Designing a minibinder against a DUF4279 domain protein

The target is a DUF4279 domain-containing protein from Burkholderiaceae, possibly just one domain of it. Its binding site consists of strands and neighboring loops, with hydrophobic and charged side chains.

Target sequence: MGRLRKTMASIRIIGDDLHPDEITSLLRCTPTESQSKGDELVGKRDGRSRIAAFGRWSLKAPAQEPGNLDAQVAWLLTATTSDLDAWQSIAARYKVDLFCGLFMDQWNDGESISAASLLALGSRHIQLDLDIYGAAIGEPEGSSTISNVRL

Starting binder, a helical design of 66 residues: MSEKYAMLRFFMSQQGVPLSQFDEAVKIMKEYEKEGVDFDGFDSIEMTEAMKDLLDEVERIEEENR

The predicted pose of the binder on its target:
Amino acid sequence: MGRLRKTMASIRIIGDDLHPDEITSLLRCTPTESQSKGDELVGKRDGRSRIAAFGRWSLKAPAQEPGNLDAQVAWLLTATTSDLDAWQSIAARYKVDLFCGLFMDQWNDGESISAASLLALGSRHIQLDLDIYGAAIGEPEGSSTISNVRL
Amino acid sequence: MSEKYAMLRFFMSQQGVPLSQFDEAVKIMKEYEKEGVDFDGFDSIEMTEAMKDLLDEVERIEEENR
Repeated sequence: MGRLRKTMASIRIIGDDLHPDEITSLLRCTPTESQSKGDELVGKRDGRSRIAAFGRWSLKAPAQEPGNLDAQVAWLLTATTSDLDAWQSIAARYKVDLFCGLFMDQWNDGESISAASLLALGSRHIQLDLDIYGAAIGEPEGSSTISNVRL
Repeated sequence: MSEKYAMLRFFMSQQGVPLSQFDEAVKIMKEYEKEGVDFDGFDSIEMTEAMKDLLDEVERIEEENR
């Protein structure tokens, strides 16, 4: 079994009453991106705006090519607090997940997540969300996988 | 599907942009490419920021077309 071609992983914390500075303080970590509900989001190229519909705090781990979710979990948990009470207080008020992009290399592919990573995510009340993308390459011998992607 | 379109769809999902907006997102990505933005890069800060700006633009266009 081969490794996935690439994995992406981000912690996301979402809620209407989310104040990013509070999350940053609780997790002791500056996010990759954040917004408050009601923020004016102004486009850099067109100068137009929209209003943020919800609050969000997110931290993106470096992408792994080839895939390595355990490395990304380790990176994210090292970058954030190990104070489980802080994580519980956040999870009691907001949606918390690890959003993972899984990019397959072949028609059949897989990735492992260690028991230690699963325990660490679970003890922080972090839901695991998987967003899986099939391989775009030609059909391997004996495969029924569609080899063409039309754009 | 080329890698940049899979990455576009991933960023759409991550930000909560509906799949129904994918064709519009592709059109806007092509406009960014004409202006010199490189979406074929590995996980760079510049590519990530461009994707975010792109998707915000997609959502503004959808709001205006209502």

All structures and binding outcomes here are predicted, not measured. Each trial mutates the binder and is compared with the baseline, the best design so far.

True or false: D53P/D56N strengthens binding? In helix 3, D53 forms a salt bridge with target K44, and D56 with target R50. False; predicted binding is essentially unchanged, and the baseline stays. N56 hydrogen-bonds to target R50, while P53 has no lasting contact, so both salt bridges seem dispensable.

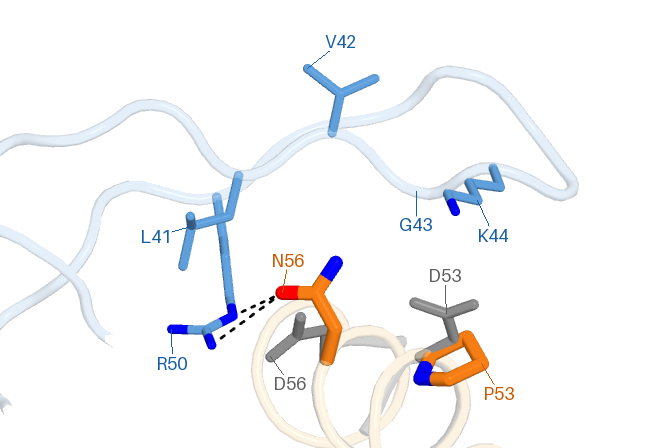
D53P/D56N near target K44 and R50, with old side chains gray, new ones orange and target residues blue. Only one of the repeated predictions is pictured each time, with dashes for its possible hydrogen bonds; some don't hold up in repeat predictions, and the text doesn't count them.

What does A6S/E64L do to binding? A6 in helix 1 rests against target F103, and E64 in helix 3 pairs with target R48. Predicted binding is about the same, so neither is kept. S6 still meets target F103, while L64 loses the salt bridge, which apparently contributes little.

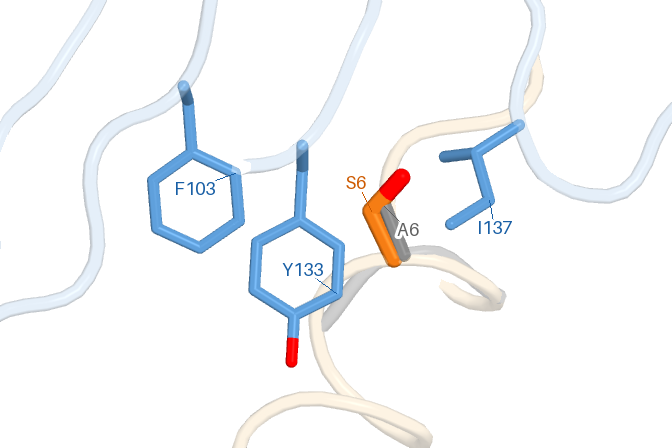
A6S beside target F103 and Y133.

Does E3D/Y32F/E59R/R60D give the target a stronger partner? E3 pairs with target R5 and K6, Y32 touches target R45, E59 pairs with target R50, and R60 with target D46. No, a weaker one is predicted, and it is dropped. No reliable binding position emerges. Both charge reversals could cause repulsion, but no mutation is isolated.

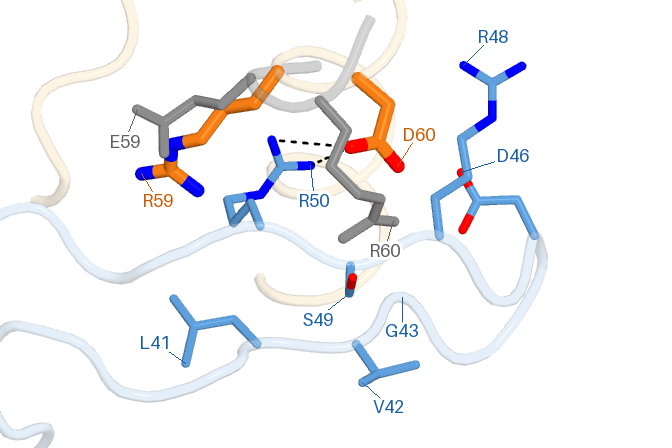
E59R/R60D near target D46, R48 and R50.

True or false: E63R strengthens binding? E63 in helix 3 only grazes target R50. False; predicted binding weakens, and E63 stays. The model cannot place the binder with confidence, plausibly because the new arginine repels this arginine-rich loop region.

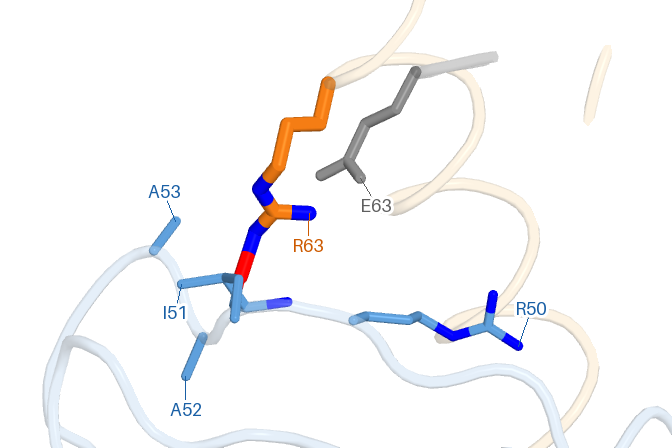
E63R near target R50 and I51.

How does R9M/Y32E affect binding? R9 in helix 1 lies against target Y133, with a backbone hydrogen bond, and Y32 in helix 2 lies against target R45. The pair impairs predicted binding and is discarded. The complex becomes uncertain, and either lost side chain could be responsible.

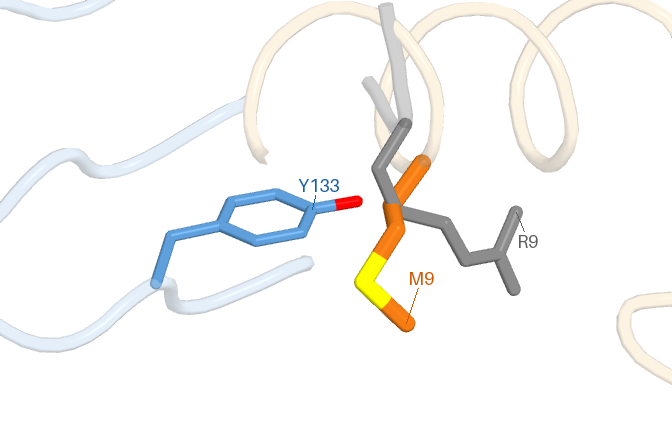
R9M beside target Y133.

Does F42P make a stronger partner? F42 sits in a binder loop without steady target contact. Yes, a stronger one is predicted, and it becomes the baseline. P42 makes no steady contact either, though binder Y5 now reaches target P140 and binder S13 loses its hydrogen bond to target D131. The contacts do not explain the gain; proline may stiffen the loop.

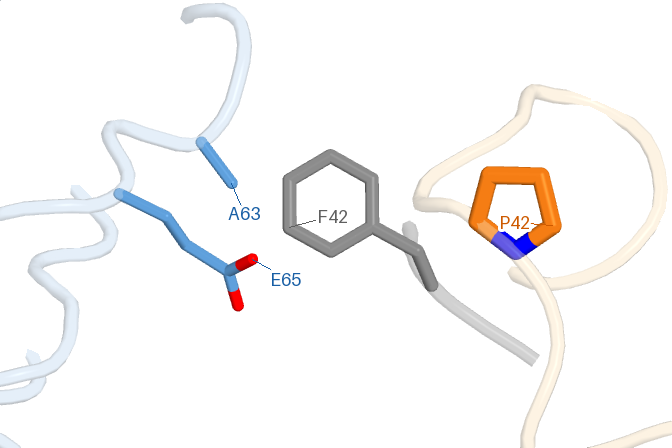
F42P near target A63 and E65.

True or false: R60K strengthens binding? R60 in helix 3 pairs with target D46 and lies along target R48, S49 and R50. False; predicted binding weakens, and R60 stays. No dependable complex is found despite the preserved charge, suggesting that arginine's reach and broad, flat tip matter.

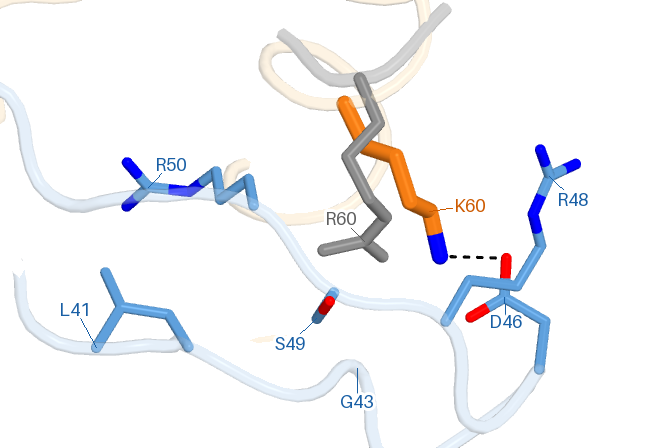
R60K near target D46, R48, S49 and R50.

What does R9L do to binding? R9 leans on the ring of target Y133. The mutation impairs predicted binding and is dropped. As with the methionine variant, the binder's placement is uncertain. A long, positively charged side chain may suit this aromatic neighbor better than a purely hydrophobic one.

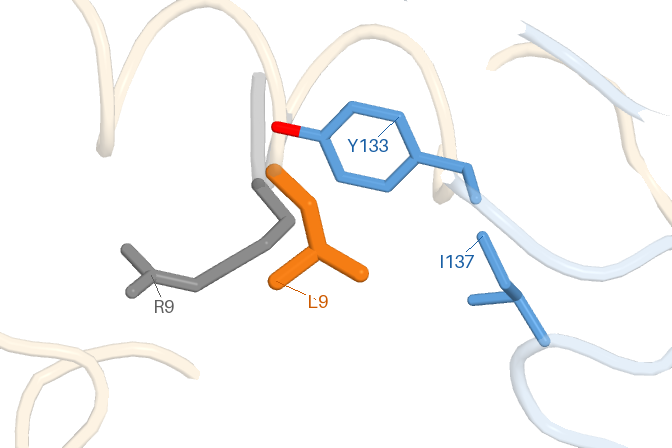
R9L near target Y133 and I137.

Does D43V/E49Y make a stronger partner? Loop residue D43 pairs with target K60 and hydrogen-bonds to the backbone of target A63; E49 has no steady contact. No, an equivalent one is predicted, so the baseline stays. V43 nestles against target M8 and A63, perhaps offsetting the lost polar bonds, while Y49 remains unengaged.

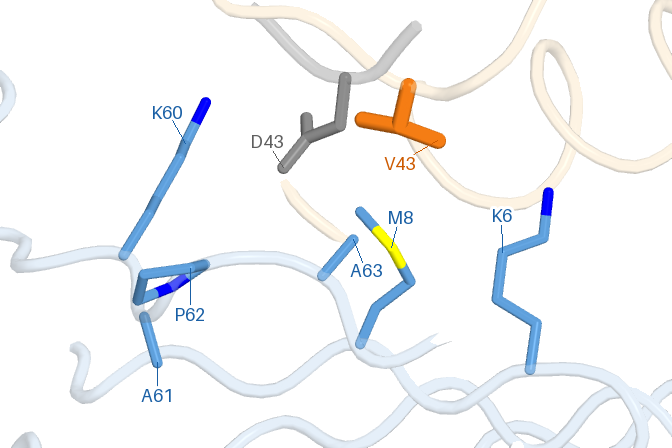
D43V near target M8, K60 and A63.

True or false: S13N/Q15H strengthens binding? In helix 1, S13 touches target F99, and Q15 skims target R50, F54 and R56. True, predicted binding improves, and both carry forward. N13 hydrogen-bonds to target D131 and Y133, while H15 hydrogen-bonds to target E33 and rests against target R56. Either or both may help by reaching polar partners.

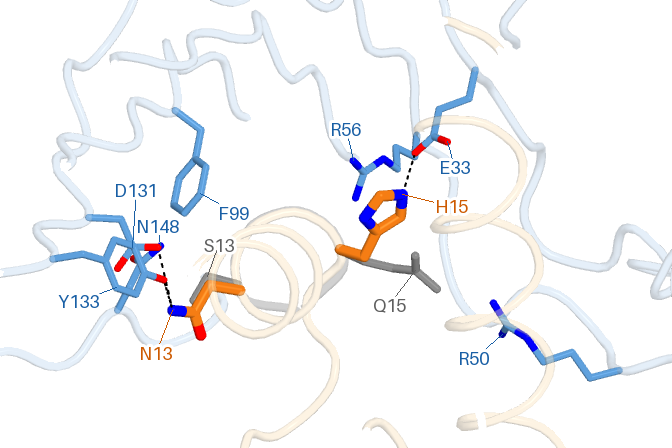
S13N/Q15H near target E33, R56, F99, D131 and Y133.

How does M7H/K52N affect binding? M7 in helix 1 lies against target M8 and F103, and K52 in helix 3 against target E33. Predicted binding is greatly impaired, and both are discarded. H7 hydrogen-bonds to target K6 but leaves target M8, and N52 hydrogen-bonds to target E33. These bonds may poorly replace a hydrophobic contact and a positive charge, though the effects are not separated.

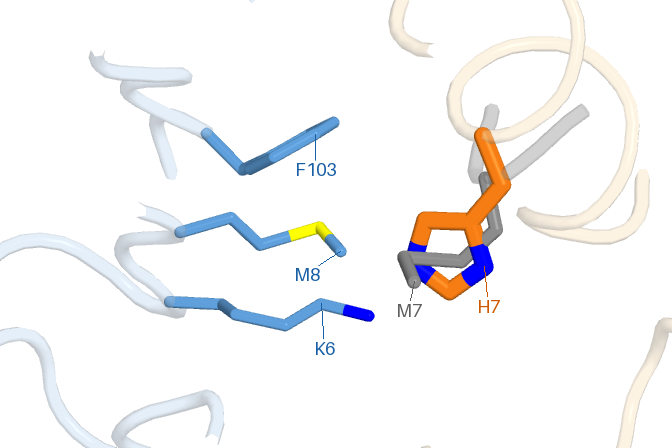
M7H near target K6, M8 and F103.

Does Q14D make a stronger partner? Q14 in helix 1 hydrogen-bonds to target S10, has backbone hydrogen bonds with target R12 and R56, and touches target F99. Yes, a stronger one is predicted, and it becomes the baseline. D14 gives up the bond to target S10 but adds salt bridges to both arginines, the likely source of the gain.

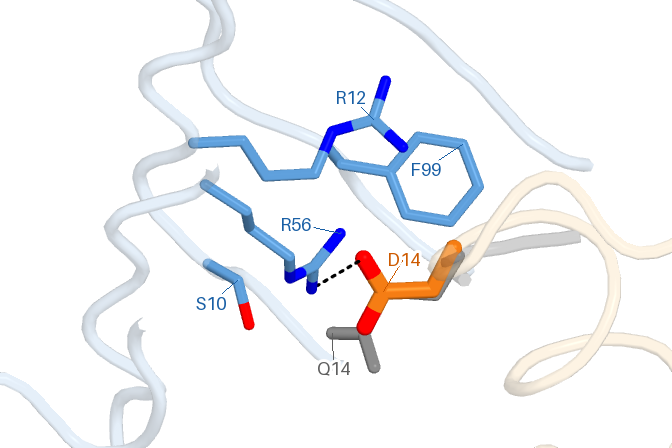
Q14D among target S10, R12, R56 and F99.

True or false: A6K strengthens binding? A6 touches target F103. False; predicted binding is essentially unchanged, and the baseline stays. K6 in the binder adds contact with target Y133 and a hydrogen bond to the backbone of target G134, but its closeness to the like charge of target R5 may cancel the benefit.

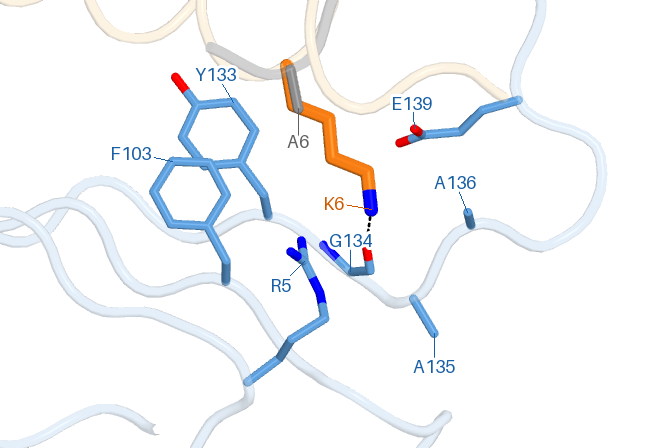
A6K near target R5, F103, Y133 and G134.

What does A6L/R9K/F10H/I28L do to binding? A6 touches target F103, R9 touches target Y133, and F10 sits among target M8, F99, G101, F103 and Y133. I28 in helix 2 brushes target R45. The set enhances predicted binding and carries forward. L6 extends to target Y133, and H10 keeps most of the ring contacts while hydrogen-bonding to target D131. K9 and L28 touch what their predecessors did. The added contacts plausibly help, but no single mutation can take the credit.

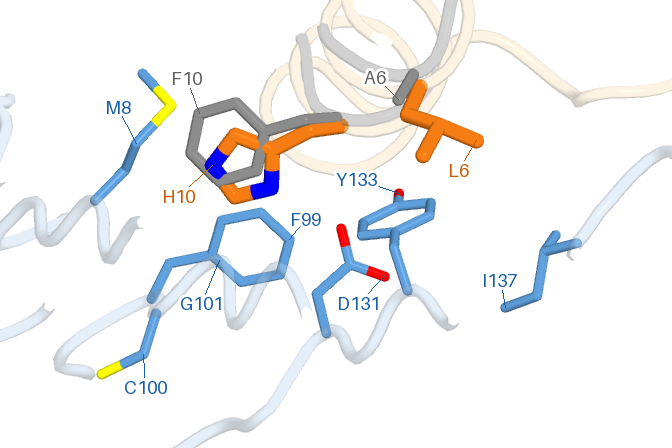
A6L/F10H near target M8, F99, D131 and Y133.

Does N13W/H15T make a stronger partner? N13 hydrogen-bonds to target D131 and Y133, and H15 to target E33. No, a far weaker one is predicted, and it is dropped. W13 still touches target F99 and D131, but those hydrogen bonds vanish, and T15 hardly reaches the target. Their loss probably matters, although binder D53 also comes away from target G43 and K44.

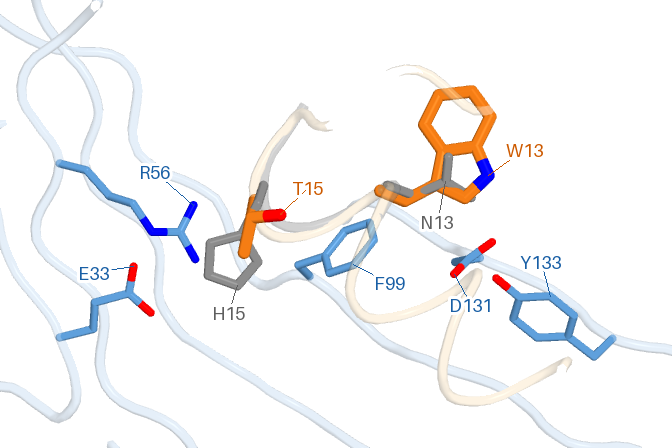
N13W/H15T near target E33, R56, F99, D131 and Y133.

True or false: D38T strengthens binding? D38 lies in a binder loop with no lasting target contact. False; predicted binding is essentially unchanged, and D38 stays. T38 is equally unengaged, which probably explains the result.

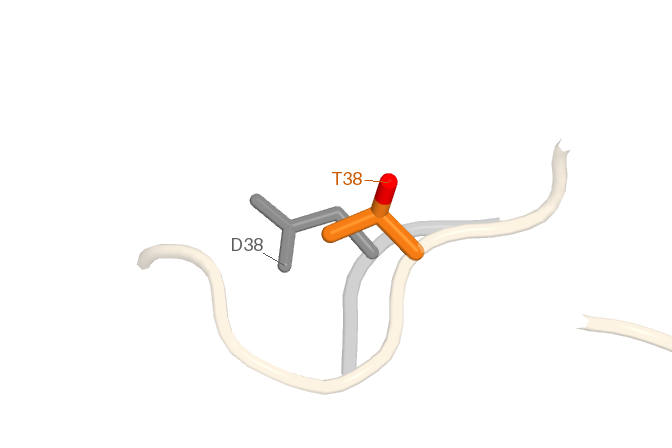
D38T, with no target residue close enough to draw.

How does H15F/L28F/D53Y/E64A affect binding? H15 hydrogen-bonds to target E33, L28 grazes target R45, D53 hydrogen-bonds to the backbone of target K44, and E64 pairs with target R48. Predicted binding is greatly impaired, and the set is discarded. No trustworthy complex emerges. Losing histidine's hydrogen bond or crowding by the new rings could be responsible; the earlier tolerance of E64L makes E64A a less likely cause.

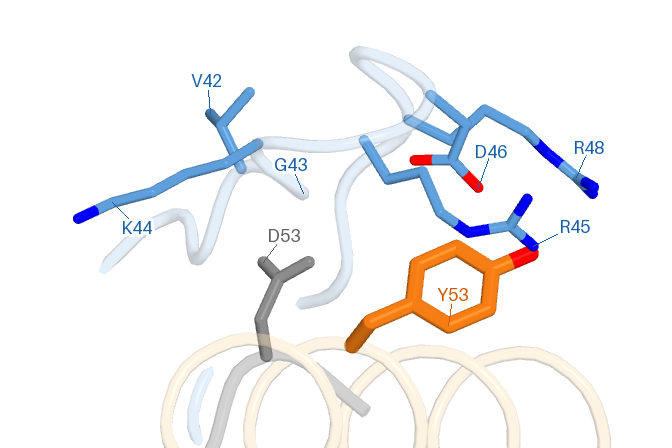
D53Y laid onto the baseline's pose, near target G43, K44 and R45.

Does K9R/H10F/D14E/E24L make a stronger partner? K9 touches target Y133, H10 hydrogen-bonds to target D131, D14 pairs with target R12 and R56, and E24 has no steady contact. No, a weaker one is predicted, so the baseline stays. R9 still meets target Y133, and L24 is unengaged. F10 cannot hydrogen-bond to target D131, and E14 bonds to target S10 without the salt bridges. Those losses are likely causes, though neither is isolated.

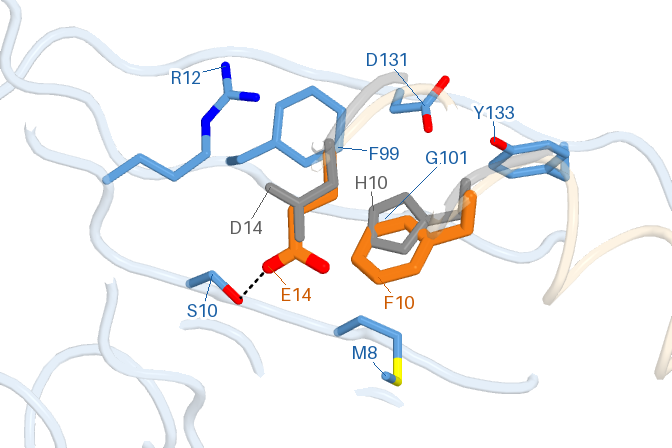
H10F/D14E near target S10, R12, F99, D131 and Y133.

The best design carries A6L/R9K/F10H/S13N/Q14D/Q15H/I28L/F42P. It is predicted to bind far better than the start, with a confidently modelled interface.

Final sequence: MSEKYLMLKHFMNDHGVPLSQFDEAVKLMKEYEKEGVDFDGPDSIEMTEAMKDLLDEVERIEEENR

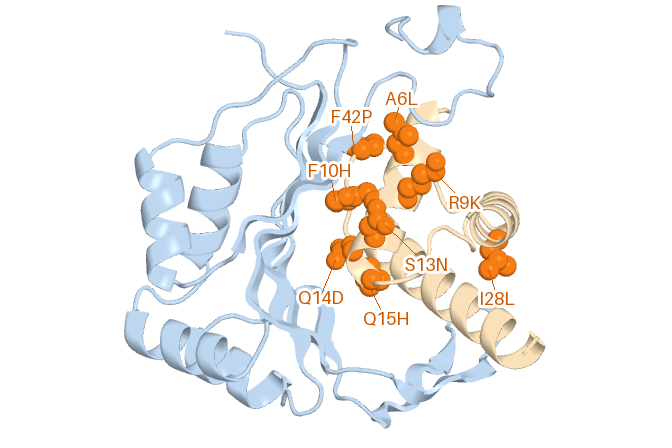
The final complex, with the target pale blue, the binder pale orange and side chains that differ from the start as orange spheres.

For this target, the predictions favor a first helix that covers the hydrophobic patch of target M8, F99, F103 and Y133 and satisfies its polar rim. On the binder, that means methionine at 7, lysine or arginine at 9, and aspartate at 14 facing target R12 and R56. Histidine at 10 and asparagine at 13 reach target D131, and histidine at 15 reaches target E33, though these were introduced in groups. Position 6 accepts varied side chains.

Elsewhere, the predictions favor proline at binder position 42, arginine at 60 facing target D46, and glutamate at 63 near target R50. The starting salt bridges from 43, 53, 56 and 64 appear replaceable. They disfavor purely hydrophobic residues at 9, even lysine at 60, arginine at 63, and combinations that strip the hydrogen bonds from 13 and 15.